Scientist: The target is a DUF6950 family protein from Gemmobacter, possibly just one domain of it: MIEDIVAEVMARPFEWGEADCCTAACDVHLRLTGIDPMASYRGAYHGPRGALRLIRAEGGLPAMAARMAEAHGMRPCGWHPGALGLAQVRRQMALVIGLDQPGWWAGKTAGGYAPVREVVAAWRLL

The starting binder is an 83-residue minibinder: DPDEDVELVRTFMAGNPQLTIDLLREIIEQAKDKDPEAAEALREILESFLEAKRAGNADNEEVMRLLLENFSKEELASLVFDD

This is the structural model for those sequences.
Amino acid sequence: MIEDIVAEVMARPFEWGEADCCTAACDVHLRLTGIDPMASYRGAYHGPRGALRLIRAEGGLPAMAARMAEAHGMRPCGWHPGALGLAQVRRQMALVIGLDQPGWWAGKTAGGYAPVREVVAAWRLL
Amino acid sequence: DPDEDVELVRTFMAGNPQLTIDLLREIIEQAKDKDPEAAEALREILESFLEAKRAGNADNEEVMRLLLENFSKEELASLVFDD
């Protein structure tokens, strides 16, 4: 079950650079597929200052996410189990991962994860 | 770099408010630990928010709540007005 992997990966406390919304979603994606969309960014930032500098350099999180997905051969899609999604979570854009339940996603929170129902974009390996 | 911190906060507060608040928390902690660059950045950020508030341009209630959780009103005044 994808949610079991999400629960395991996202249980650790939130930490920019190690267990944030982007790294946590991509950790699950890596676990499911063997492909890490964030491979080139691992270790490249720490803390919220570093995260913001990276997002600014990439032209915003939507552009960064699309570029990461394209670089790893991922294609745009709707909801799909294990897909990587871009969502607005608590007034902030974040990466989320598709759950087995149709139309549902999971996003990292401070101490775990929360369900997310809508994304503005999504990508998956075919 | 205090100028970069100010620019990051200005750039991202509207579109990435939680991430920007987390940056502000980090700046506050560094200022409380007597980092002079963080104190300068915090002063400039607070001045920018006060100017925006006087102009009616921003809802910064969460920023002010965070500052008041971490500083007395006297400390905040000291950062901005009694420098």

What does the site look like?

Colleague: A target helix presents nonpolar P48, A51, L52 and I55 beside positively charged R49, R53 and R56. Target W16, R91 and Q92 lie nearby. All structures and binding effects here are computed, not measured.

Scientist: Binder L23 rests on target P48, R49 and L52, and binder Q30 hydrogen-bonds to R49. Would L23G with Q30M strengthen binding?

Colleague: No, it is predicted to weaken. The binder shifts, G23 only grazes P48, and M30 lies against R49 without the hydrogen bond. Losing the leucine's packing or that polar contact could explain it.

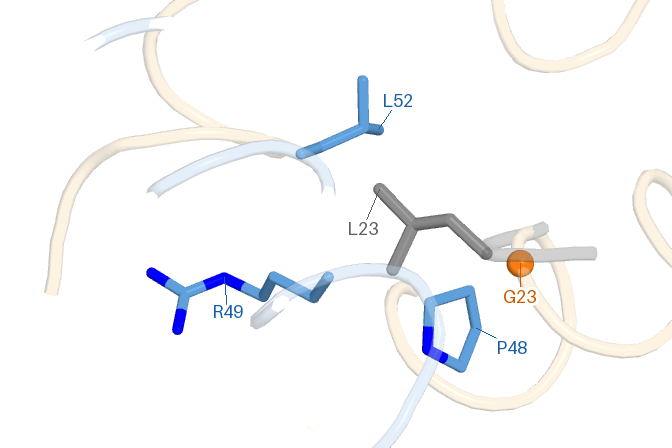
L23G beside target P48, R49 and L52, with the old side chain gray, the new orange and target residues blue. Each close-up shows one of several predicted models, with close polar atoms joined by dashes; the description keeps to bonds found in a majority of the models.

Scientist: Binder D5 forms a salt bridge with target R49. Suppose someone swaps in D5Y with L23I. Is that an upgrade?

Colleague: No, a large predicted downgrade, with no reliable binding arrangement. Tyrosine removes a charge and isoleucine branches closer to the backbone, but either could be responsible.

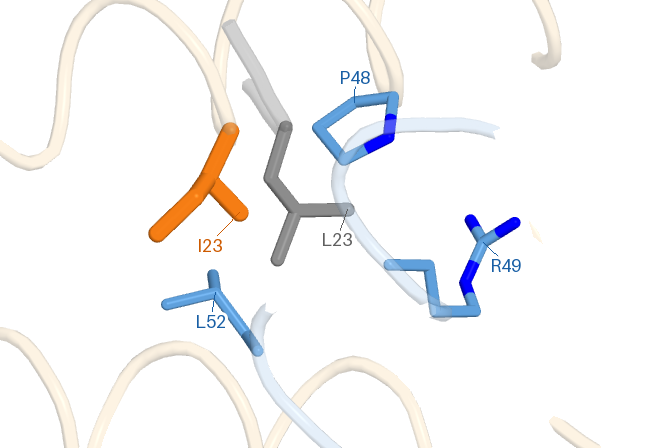
L23I laid onto the earlier pose, near target P48, R49 and L52.

Scientist: Binder I27 just brushes target R49. Does I27M, with L23V, leave binding unchanged?

Colleague: No, predicted binding goes down. The binder shifts, M27 still only brushes R49, and V23 scarcely reaches target P48 and L52. Valine is probably too short to replace leucine.

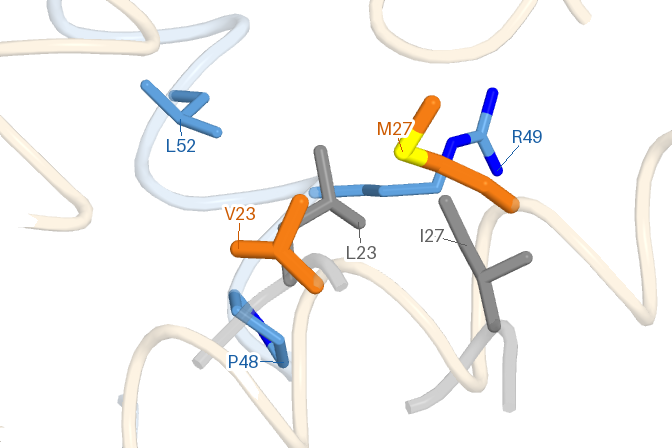
L23V and I27M near target P48, R49 and L52.

Scientist: Binder E4 forms salt bridges with target R53 and R56, while binder L19 nestles among target W16, P48, A51 and L52. Would E4A with L19F tighten binding?

Colleague: No, predicted binding weakens greatly, and the model cannot place the binder confidently. Alanine cannot form salt bridges, and a rigid ring may fit poorly at 19.

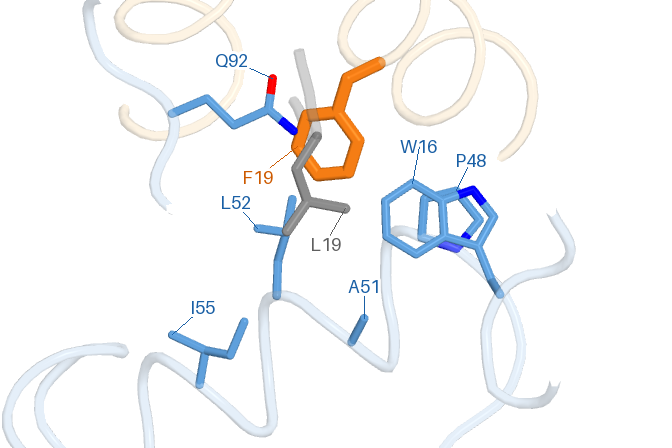
L19F amid target W16, P48, A51, L52, I55 and Q92.

Scientist: Binder L8 leans on target L52 and R56. Is L8Y with L19W an upgrade?

Colleague: No, a steep predicted downgrade, again without a dependable pose. Both mutants with a ring at 19 fare badly, which suggests crowding, though each carries another substitution.

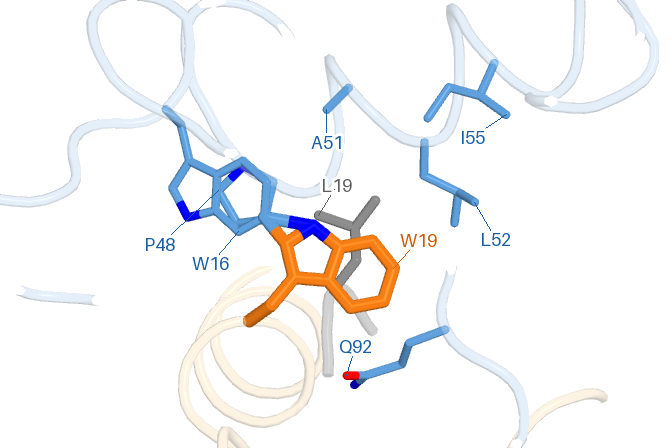
L19W amid target W16, P48, A51, L52, I55 and Q92.

Scientist: Binder Q18 touches target Q92 and makes a backbone hydrogen bond with it. Does Q18F with L23N leave binding unchanged?

Colleague: No, predicted binding falls sharply, and no convincing complex emerges. Polar asparagine may suit target P48 and L52 poorly, but Q18F could also contribute.

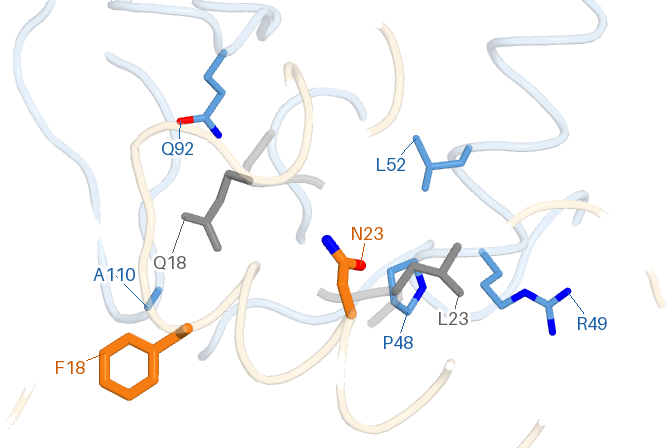
L23N and Q18F with target P48, R49, L52, Q92 and A110.

Scientist: Binder A41 has no steady target contact. Would A41I strengthen binding, together with E4P at the position that pairs with target R53 and R56?

Colleague: No, it is predicted to be far weaker, with the binder's placement uncertain. Proline removes the charge and may disturb the first helix, while isoleucine could crowd the binder's own fold.

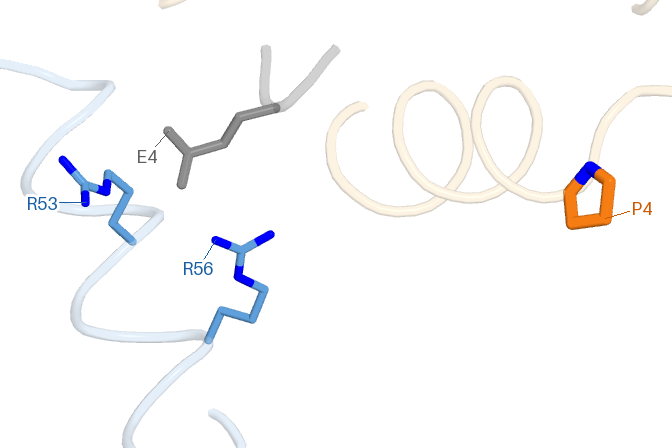
E4P laid onto the earlier pose, near target R53 and R56.

Scientist: Binder F12 lies against target L52, I55 and R56. Suppose we take F12E with L19M, beside target W16. An upgrade?

Colleague: Yes, a predicted upgrade, and this mutant becomes the parent sequence. E12 keeps contact with L52 and I55, and M19 with W16, P48 and L52. The binder shifts: its E4 loses its salt bridges, its D5 switches from target R49 to R56, and its E7 pairs with target R91. Flexible methionine may fit where rings do not, and glutamate's carbon stem can still pack, but neither substitution is isolated.

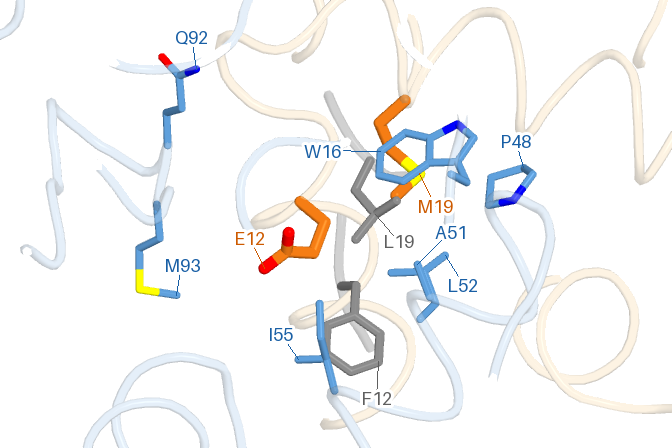
L19M and F12E with target W16, P48, A51, L52, I55, Q92 and M93.

Scientist: In this parent sequence, binder I27 rests on target R49, and binder E37 has no steady target contact. Does I27L with E37K leave binding unchanged?

Colleague: No, predicted binding goes up, and both are carried forward. L27 only skims R49 and K37 makes no lasting contact, so their own contacts don't explain the gain. Elsewhere, binder T11 meets target R91 and binder D82 gains a backbone hydrogen bond with target R53.

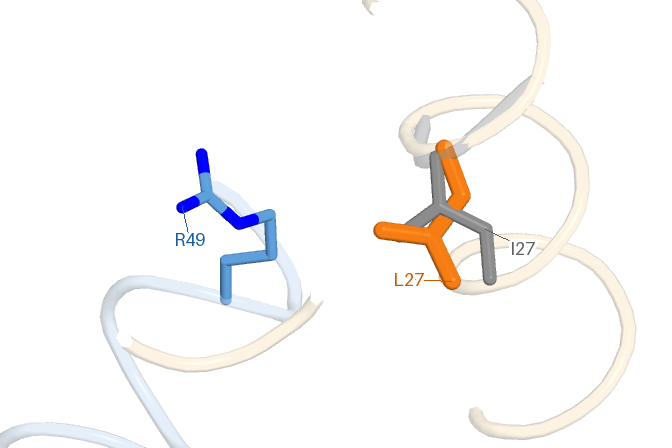
I27L beside target R49.

Scientist: Binder M19 sits against target W16, P48 and L52. Binder E26 touches target P48 and forms a salt bridge with R49. Would M19E with E26D strengthen binding?

Colleague: No, the prediction is much weaker. E19 contacts target F14 and W16 but leaves P48 and L52. D26 hydrogen-bonds to the R49 backbone, without the salt bridge. A charge probably suits the nonpolar patch poorly, and aspartate's shorter reach may add to the loss.

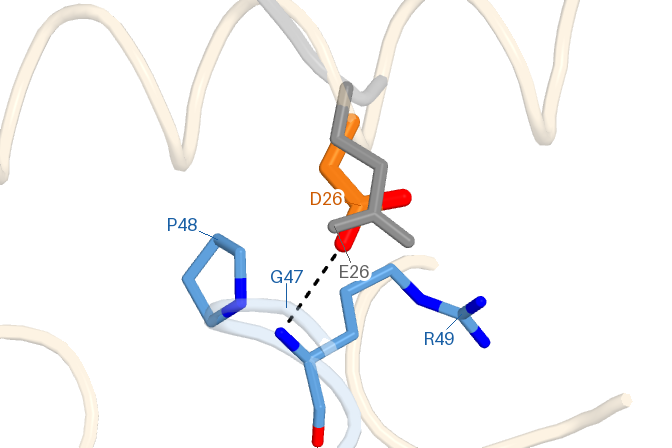
E26D beside target G47, P48 and R49.

Scientist: Binder G15, in a loop, grazes target Q92, and binder E69 has no steady target contact. Is G15F with E69S an upgrade?

Colleague: No, a large predicted downgrade. F15 does settle against target Q92 and M93, and S69 stays clear, but binder Q30 loses target R49 and binder T11 loses R91. The loop may need glycine's flexibility.

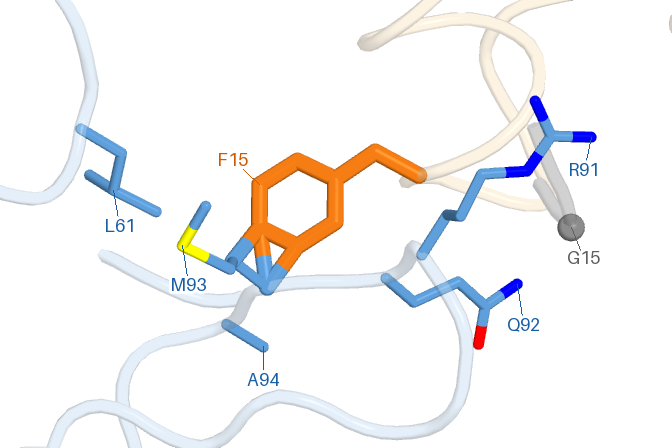
G15F, with the old binder laid onto the new pose, near target R91, Q92 and M93.

Scientist: Binder L8 now contacts target R56, while binder N60 has no steady partner on the target. Does L8W with N60S leave binding unchanged?

Colleague: No, predicted binding rises, giving a new parent sequence. W8 spreads across target I55, R56, G59 and G60, while S60 stays out of contact. Glycines have no side chain, so they plausibly leave room for a broad ring, although N60S may contribute. The earlier L8Y came with L19W, so it doesn't show that rings are unwelcome at 8.

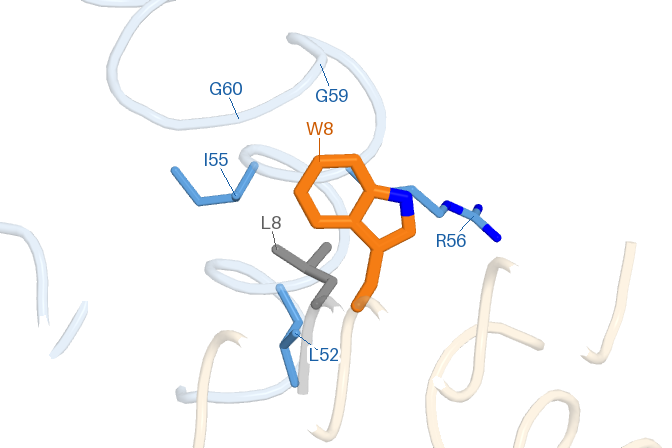
L8W with target L52, I55, R56, G59 and G60.

Scientist: Binder E12 touches target L52 and I55, and binder D82 makes a backbone hydrogen bond with target R49. Would E12R with D82G strengthen binding?

Colleague: No, it is expected to weaken considerably. R12 keeps L52 and hydrogen-bonds to target Q92 but loses I55. G82 makes backbone bonds with R49 and R53, yet binder W8 loses the target glycines. Making the binder more positive near so many arginines probably costs something too.

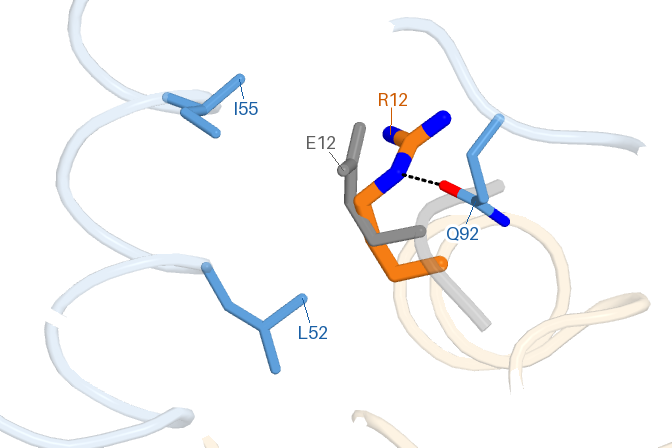
E12R near target L52, I55 and Q92.

Scientist: Binder L27 now rests on target R49, the residue D82 also bonds with. Suppose we use L27W with D82Y. An upgrade?

Colleague: No, a major predicted downgrade. W27 hardly touches R49. Y82 keeps its backbone bond, but binder F81 loses one with target R53. Both substitutions at 82 remove a negative charge, which may matter here, though neither comes alone.

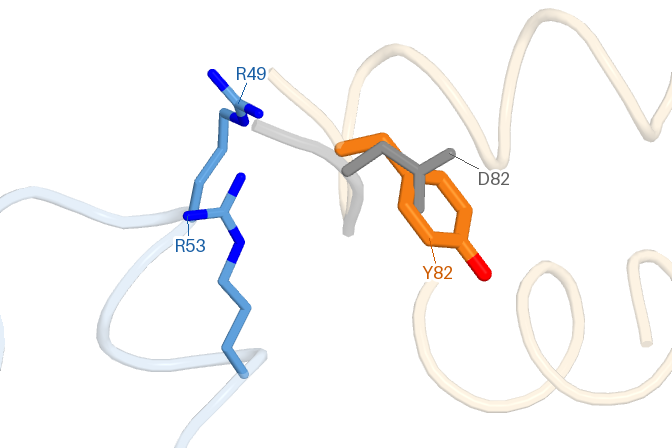
D82Y beside target R49 and R53.

Scientist: Binder N16 contacts target Q92, and binder V80 makes a backbone hydrogen bond with target R49. Does N16L with V80Q leave binding unchanged?

Colleague: No, predicted binding drops steeply, with no trustworthy pose. Glutamine could make the same backbone bond, so the cause may lie in the binder's loop or helix packing.

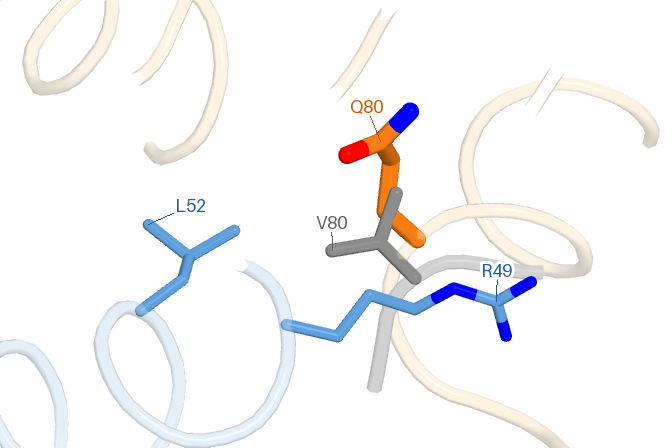
V80Q near target R49 and L52.

Scientist: Binder L79 also makes a backbone hydrogen bond with target R49. Would L79I strengthen binding, with E12D beside target L52 and I55?

Colleague: No, it is predicted to weaken greatly. I79 keeps the bond, while D12 touches L52 but loses I55. Arginine at 12 also loses I55, suggesting that this contact matters, though isoleucine might disturb the binder's last helix.

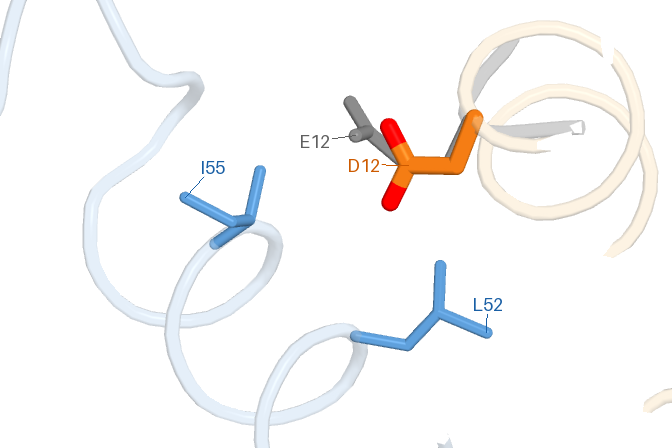
E12D beside target L52 and I55.

Scientist: Which design comes out best overall?

Colleague: The one carrying L8W, F12E, L19M, I27L, E37K and N60S. Its predicted binding is far better than the starting design's, with a confidently modelled interface: DPDEDVEWVRTEMAGNPQMTIDLLRELIEQAKDKDPKAAEALREILESFLEAKRAGNADSEEVMRLLLENFSKEELASLVFDD

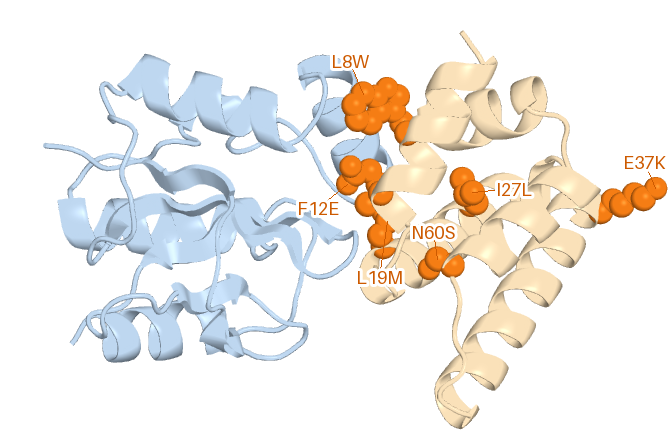
The final complex, with the target pale blue, the binder pale orange and side chains that differ from the start as orange spheres.

Scientist: So what does this target want from a binder?

Colleague: The predictions favor nonpolar packing bordered by acidic and hydrogen-bonding groups, although paired substitutions leave each position's role an inference. On the binder, that means tryptophan at 8 over target I55, R56, G59 and G60, and glutamate at 12 reaching L52 and I55. They favor flexible methionine at 19 against target W16, P48 and L52, with leucines at 23 and 27.

Around that core, binder D22 hydrogen-bonds to target W16, and binder E26 and Q30 engage R49. Binder D5, E61 and D83 pair with target R56, R91 and R53, respectively. Binder residues 79 to 82 make backbone bonds with R49 and R53, and F81 lies against target L52, R53 and R56.

The predictions disfavor mutants with rings or a negative charge at 19, replacements for leucine at 23, arginine or aspartate at 12, bulk at 15, or loss of the acid at 82.